# Substitutions in a nanobody against a Niabella acylphosphatase-like domain

The target was an acylphosphatase-like domain-containing protein from Niabella.

Target sequence: MITIEISIKGAPVHAAILEQLEQKARELSITGTLTRNSDGTSVLLSSGTEADVTNYVNWFENLSRQQGFRPEVKNIAFKAFYKFSVS

Starting nanobody, numbered sequentially along the chain: QVQLQESGGGLVMTGGSLRLSCAVSGRTDSINIVAWFRQAPGKEREFVSGMLWSFELTYSADSVKDRFTISRDKTKNTVYLQMNSLKPEDTAVYYCAAAEYTDDSGTSFKGQKYYWGQGTQVTVSS

Predicted structure:
């Protein structure tokens, strides 16, 4: 089990993209949070098995190229979540 | 076009270690994933270990995850597979592979469309 922090810059995360993030997280058994900051940046925390999180981050990288996001990824200490939540 | 060249294969005793190298050249700015696969005689090619190129986030097959480590040297565009505690069942041709970014955001390292290296033989003897 690992947790990856993704800082999302370059463009805001709109409602349609939020739905995609949640749906893919359910598909890959990812738990975590998306926090949208008032300055237009967002932080995505993704927890799961190494395989599942790596696949989720790969999917998100490809989405980011399409949406104009500038993601920054780092591995952080594992955090447990009950589900994937948006705030 | 991406070109891949493996090296470092050879004969090693059970319990030994070997480090494979993969030189990545050509159009490297479009690379999304670099991975190692292997194929033993009479078997299908199988995923061993892979890396998201930009983030260096890695994933290895369960059968090798405690023994094999994928890494890279950014200054040389070189990917490594460190293989420890080798067993006879690890005997195979090992292939380096690279996948480019795609609009299809596949979720599995195994299912990507890869460019392939020529392969390097690893033989683990008793």

All structures and effects on binding described here came from computation rather than experiment.

## Trial 1: Y59W

Y59W, in the binder's CDR2, was predicted to diminish binding. Tyr59 had rested against target Ala51 and Thr54, whereas the variant could not be placed reliably. The larger indole may have fitted poorly against this helical surface.

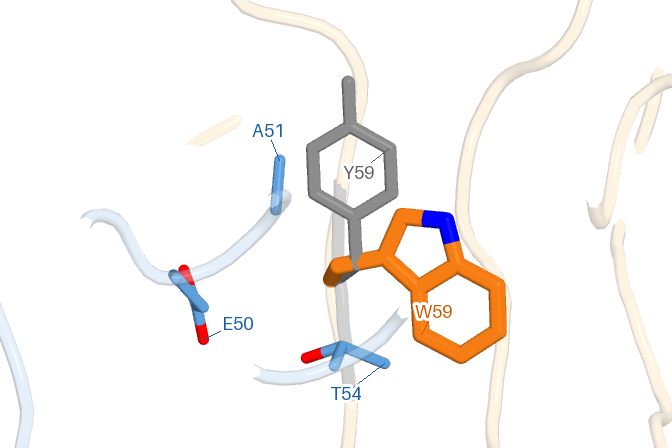
Y59W overlaid on the parent pose, with the old side chain in gray, the new one in orange, and target Glu50, Ala51 and Thr54 in blue. Throughout, dashed lines are the polar contacts of just the one model drawn; the discussion ignores those that don't recur across predictions.

## Trial 2: S54L

The CDR2 substitution S54L was predicted to be neutral and was not kept. Leucine packed against target Glu61, which serine had only grazed, while binder Leu57 exchanged target Thr54 for Val73. The rearranged packing brought no apparent advantage.

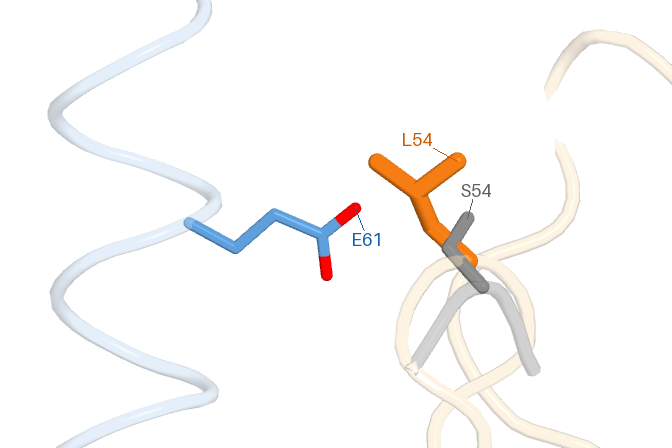
S54L beside target Glu61.

## Trial 3: N32K/T58L/S108T

N32K/T58L/S108T, spanning all three CDRs, ranked lower than the parent sequence. Binder Asn32 had hydrogen-bonded to target Asn58, while binder Thr58 and Ser108 made only marginal contact. Replacing the short amide with a long, charged lysine was a plausible cause, but it was not isolated, and no dependable complex emerged.

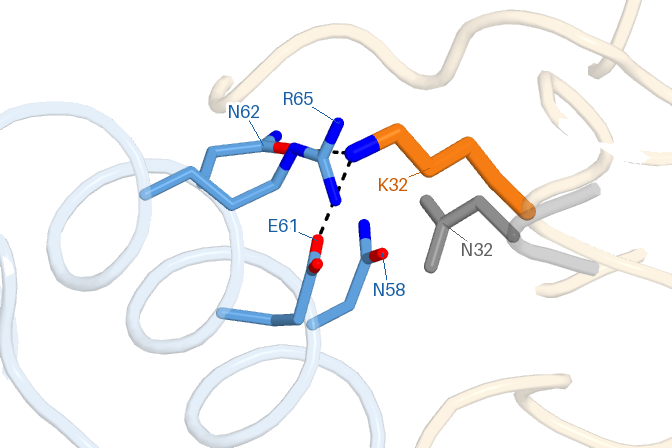
N32K with target Asn58, Glu61, Asn62 and Arg65.

## Trial 4: G106M

In CDR3, G106M was predicted to be deleterious. Gly106 had no persistent target contact and the variant's placement was uncertain, so contacts did not explain the result. The loop may have lacked room for a long side chain.

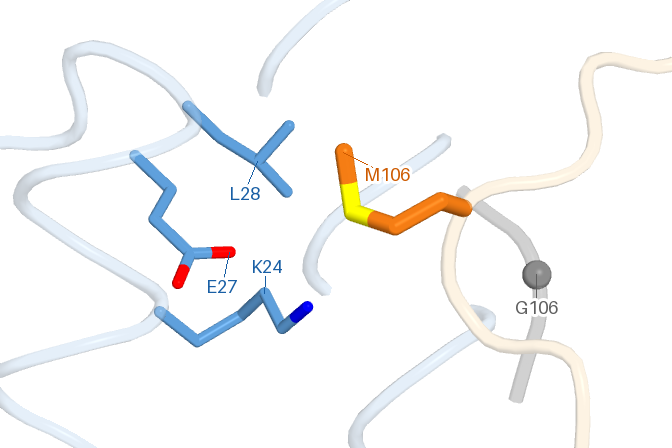
G106M with target Lys24, Glu27 and Leu28.

## Trial 5: F109Y

F109Y, also in CDR3, ranked lower. Phe109 had lain against target Thr54, and the tyrosine variant had no well-defined binding mode. Its added hydroxyl may have crowded the site or lacked a hydrogen-bonding partner.

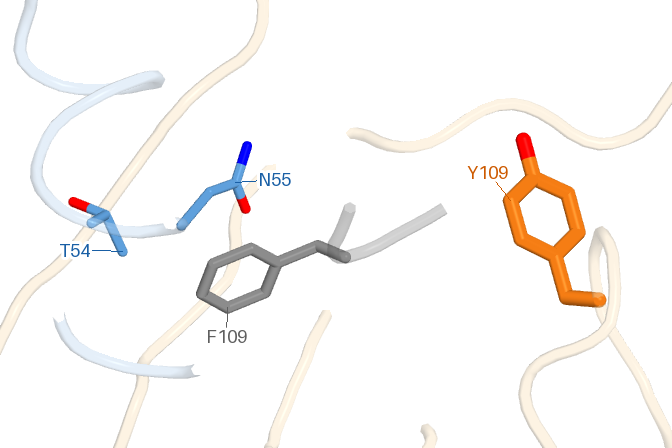
F109Y overlaid on the parent pose, with target Thr54 and Asn55.

## Trial 6: I33S/L57A/Y101F

Together, I33S/L57A/Y101F were predicted to diminish binding sharply. Binder Ile33 had brushed target Asn58, Leu57 had covered target Ile4, Thr54 and Val57, and Tyr101 had packed against target Glu61 and Arg65, hydrogen-bonding to the former. The variant could not be docked with confidence. Shortening two aliphatic side chains may have cost hydrophobic packing, although the effects were not separable.

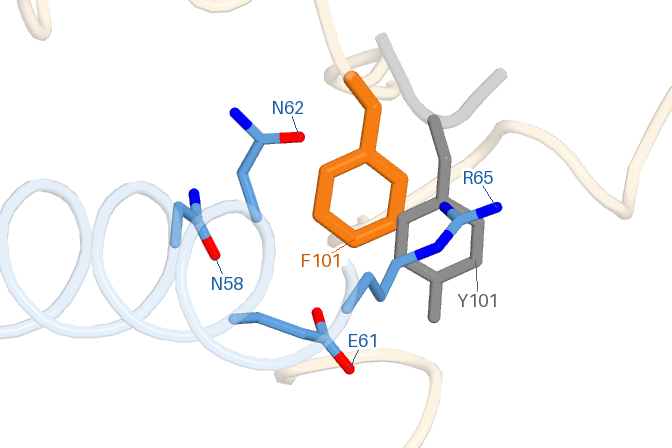
Y101F with target Asn58, Glu61, Asn62 and Arg65.

## Trial 7: S54D/T107G/F109M

The S54D/T107G/F109M variant ranked far lower. Binder Ser54 and Thr107 had lightly touched target Glu61 and Asn55, respectively, and Phe109 had met target Thr54. Aspartate might have repelled target Glu61, and glycine might have loosened CDR3, but without a reliable structure both explanations remained conjecture.

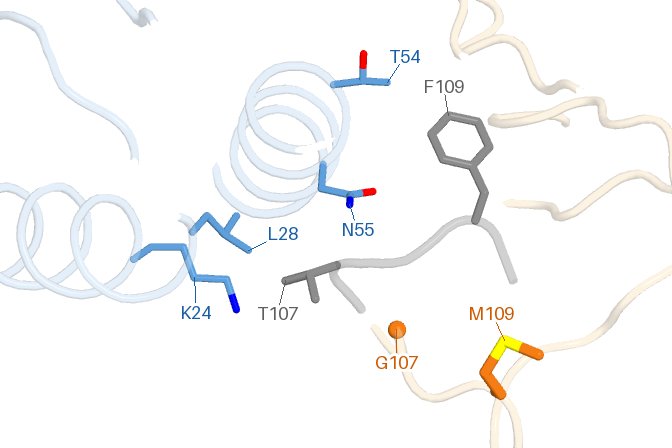
F109M and T107G overlaid on the parent pose, with target Lys24, Leu28, Thr54 and Asn55.

## Trial 8: I33W/L52P/F55Y

I33W/L52P/F55Y was predicted to be strongly deleterious. Binder Ile33 had only skimmed the target, but Leu52 had packed against target Thr54, Val57 and Asn58, and Phe55 against target Val57, Glu61, Pro71 and Val73. No convincing complex was obtained. Proline could have distorted the CDR2 backbone, though the bulkier tryptophan or the new hydroxyl could also have interfered.

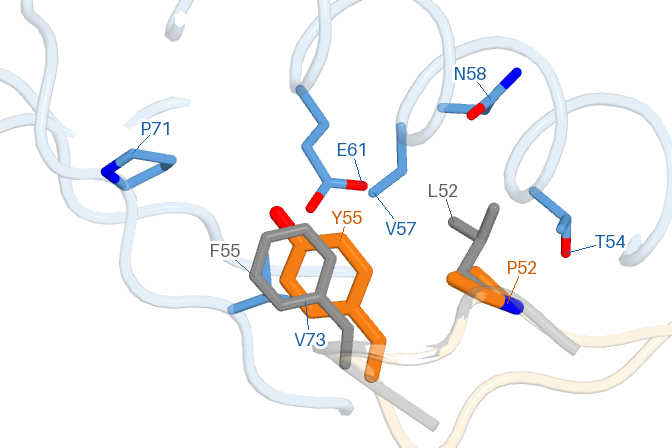
F55Y and L52P overlaid on the parent pose, with target Thr54, Val57, Asn58, Glu61, Pro71 and Val73.

## Trial 9: S105G/G106S/F109P

The CDR3 combination S105G/G106S/F109P left predicted binding essentially unchanged and was not retained. Ser105 had packed against and hydrogen-bonded to target Trp59, whereas Gly105 merely grazed target Asn62. Neither Ser106 nor Pro109 held a stable contact, and binder Leu57 and Tyr59 lost their packing against target Thr54 and Ala51, respectively. Why these losses were tolerated was unclear.

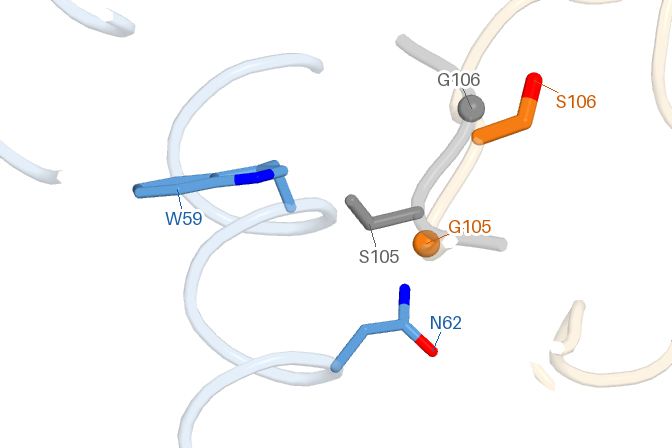
S105G and G106S with target Trp59 and Asn62.

## Trial 10: D103S

D103S, in CDR3, ranked level with the parent sequence, which remained the starting design. Aspartate's glancing contact with target Gln66 disappeared, suggesting that it had contributed little.

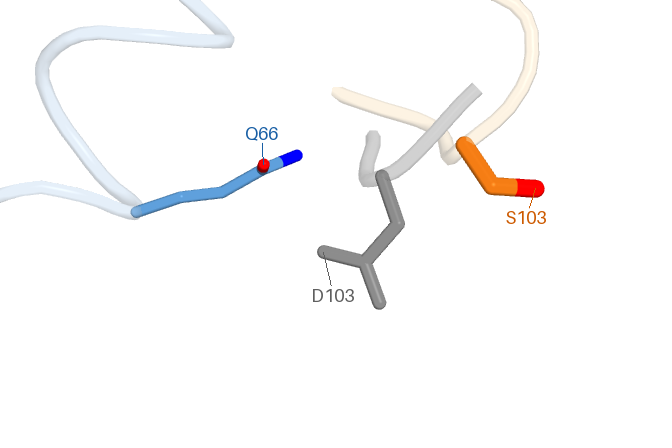
D103S with target Gln66.

## Trial 11: Q112R

Q112R, in CDR3, was predicted to boost binding and entered the parent sequence. Arginine, like glutamine, only brushed target Asn58, but binder Asn32 gained a hydrogen bond to target Asn62. The benefit may therefore have been indirect, through a small adjustment of the loops.

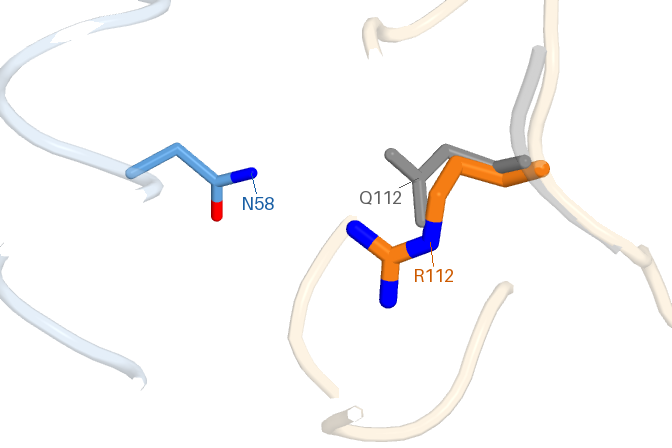
Q112R with target Asn58.

## Trial 12: F109I

F109I ranked far higher than the Q112R parent sequence and was carried forward. Where phenylalanine had packed only against target Thr54, isoleucine also reached target Asn55 and Asn58, and its backbone hydrogen-bonded to that Asn55. The compact, branched side chain probably let CDR3 settle closer to the helix.

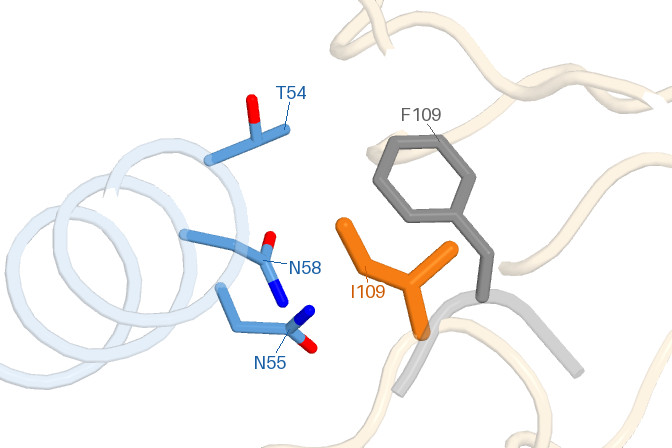
F109I with target Thr54, Asn55 and Asn58.

## Trial 13: I33V

In CDR1, I33V was predicted to diminish binding greatly. Ile33 packed against target Asn58 in the updated parent sequence, but valine, one carbon shorter, scarcely reached it. A new hydrogen bond from binder Arg112 to the same asparagine apparently could not compensate.

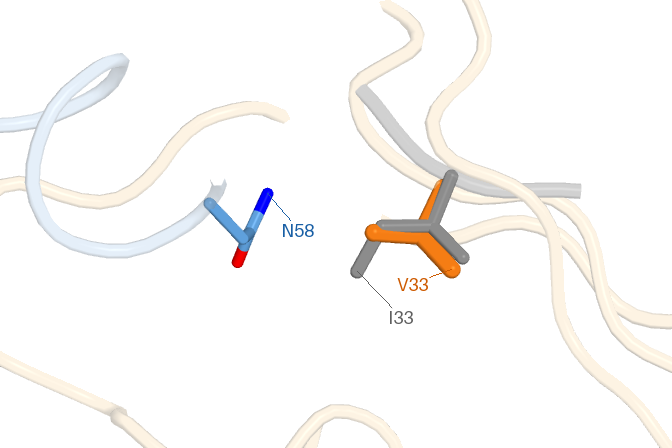
I33V beside target Asn58.

## Trial 14: L57V/Y59F/D103N

L57V/Y59F/D103N ranked far lower. Binder Leu57 had contacted target Ile4, Thr54 and Val57, Tyr59 had lain over target Glu50, Ala51 and Thr54, and the Asp103 backbone had hydrogen-bonded to target Gln66. The variant's orientation was unresolved. Valine's shorter reach was one possible cause, confounded by the loss of a hydroxyl and a charge.

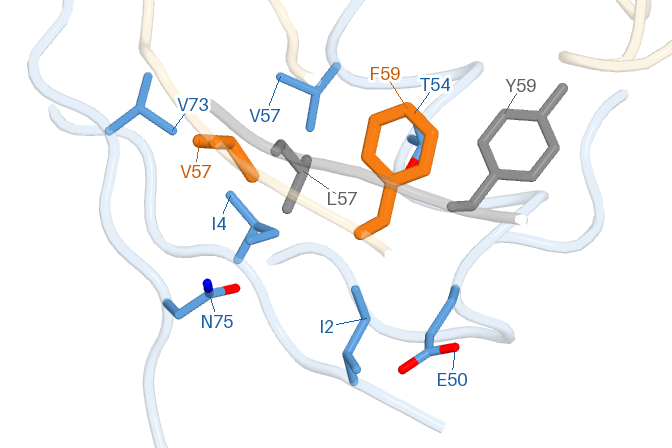
L57V and Y59F with target residues including Ile4, Glu50, Thr54 and Val57.

## Trial 15: Y101F

On its own, Y101F in CDR3 was predicted to be neutral, leaving the parent sequence unchanged. Phenylalanine gave up the hydrogen bond to target Glu61 but still packed against target Glu61 and Arg65. The ring thus seemed to matter more than its hydroxyl, which pointed toward the other substitutions as the cause in trial 6.

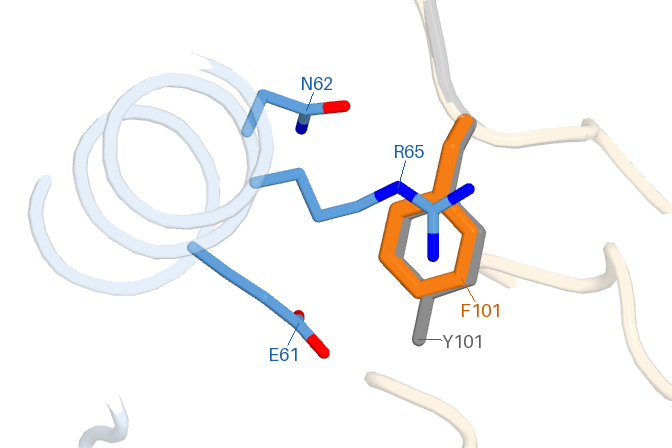
Y101F with target Glu61, Asn62 and Arg65.

## Trial 16: T102V

The neighbouring substitution T102V was predicted to be deleterious. The backbone hydrogen bond to target Asn62 survived, and binder Arg112 gained one to target Asn58, so the contacts offered no explanation. Because valine resembles threonine in shape, the missing hydroxyl may have mattered to the loop itself.

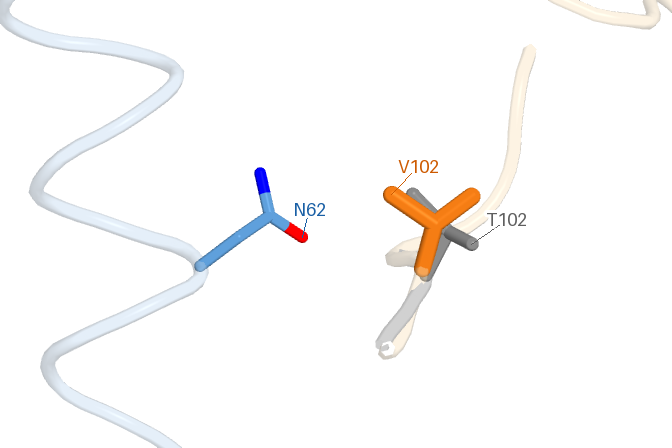
T102V beside target Asn62.

## Trial 17: L57R

With L57R in CDR2, the design ranked far lower. Leucine had occupied the largely nonpolar patch of target Ile4, Thr54 and Val57, and no trustworthy arrangement was found with arginine. Burying a long, charged side chain there was probably costly.

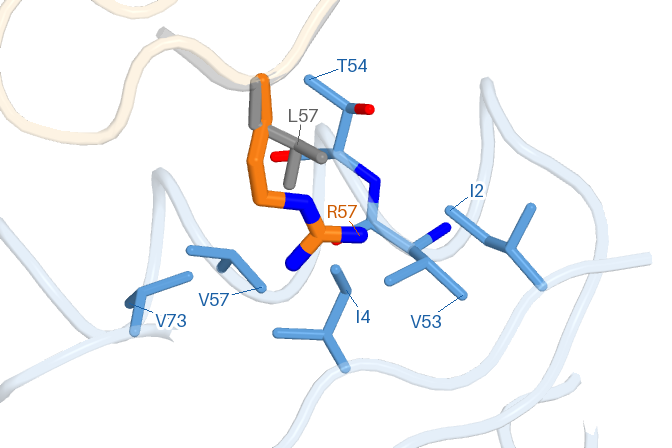
L57R overlaid on the parent pose, with target residues including Ile4, Thr54 and Val57.

## Trial 18: T102Y

T102Y was predicted to diminish binding markedly. The backbone hydrogen bond to target Asn62 gave way to a faint contact. Binder Tyr59 also lost its packing against target Glu50, as did Ile109 against target Asn55 and Asn58, suggesting that the large ring displaced CDR3 and disturbed the wider interface.

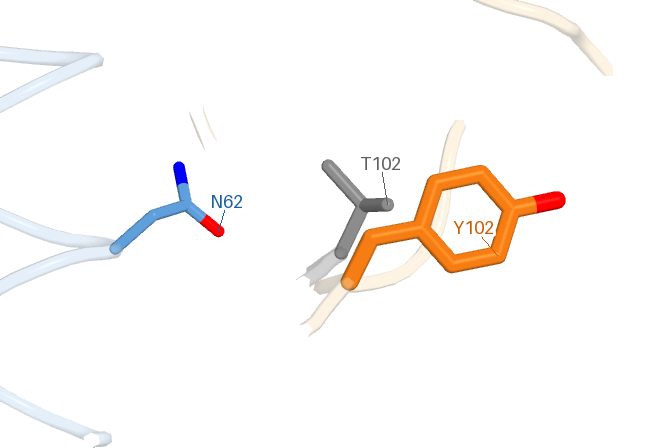
T102Y beside target Asn62.

## Trial 19: S54R/Y101F/S105P

S54R/Y101F/S105P was predicted to be beneficial and was adopted. Where Ser54 had grazed target Glu61, Arg54 hydrogen-bonded to the backbone of target Pro71. Ser105 had by then no lasting contact, whereas Pro105 packed against target Trp59 and Asn62. Phe101 kept the ring's packing without the hydrogen bond.

Elsewhere, binder Tyr59 gained packing and a hydrogen bond with target Asn55, while Phe55 lost packing against target Val57, and Ile109 against target Thr54 and Asn55. Since Y101F alone had been neutral, arginine's reach or proline's rigid ring probably helped, but neither was tested separately.

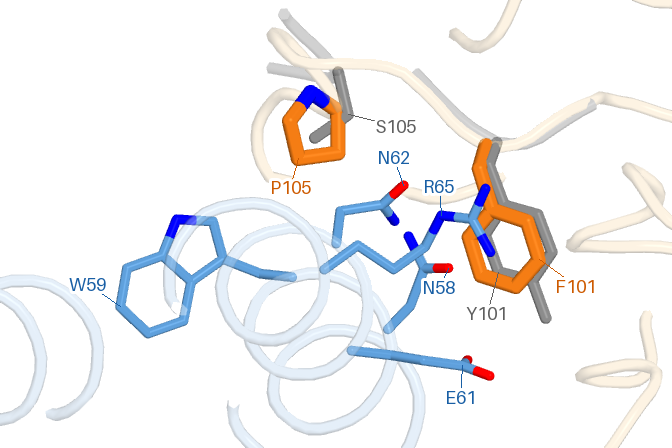
Y101F and S105P with target Asn58, Trp59, Glu61, Asn62 and Arg65.

## The final design: S54R/Y101F/S105P/F109I/Q112R

The best design combined the substitutions of trials 11, 12 and 19. It ranked far higher than the starting nanobody, and its interface was predicted with confidence.

Final sequence: QVQLQESGGGLVMTGGSLRLSCAVSGRTDSINIVAWFRQAPGKEREFVSGMLWRFELTYSADSVKDRFTISRDKTKNTVYLQMNSLKPEDTAVYYCAAAEFTDDPGTSIKGRKYYWGQGTQVTVSS

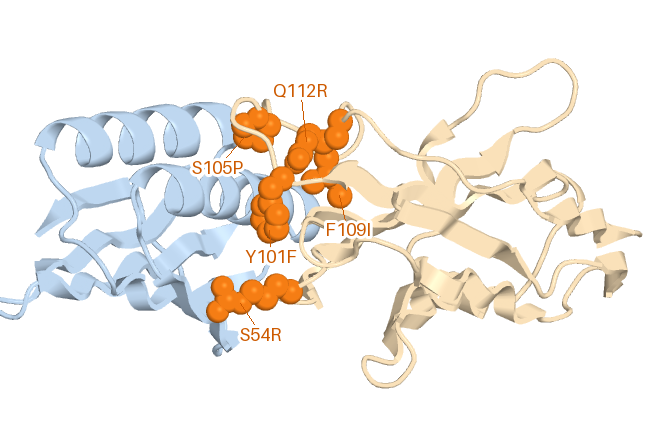
The final complex, with the target in pale blue, the binder in pale orange and the substituted side chains as orange spheres.

The predictions favored a binder that covered the target's helical face from Thr54 to Arg65 and the adjoining strands. In CDR2, this meant nonpolar Leu52, Phe55 and Leu57, a tyrosine at 59 that could both pack and hydrogen-bond, and possibly a long donor such as arginine at 54. In CDR1, the Asn32 amide bonded to target Asn58, Glu61 and Asn62, while position 33 needed the reach of isoleucine. In CDR3, the predictions preferred isoleucine to an aromatic ring at 109, the clearest single gain, along with arginine at 112 and threonine at 102. Either phenylalanine or tyrosine served at 101, and proline at 105 was supported only in combination.

The predictions disfavored shortening binder Ile33, placing arginine at 57, replacing Thr102 with valine or tyrosine, and adding bulk through Y59W, G106M or F109Y. Smaller residues at 57, proline at 52 and aspartate at 54 were also suspect, although they appeared only alongside other substitutions.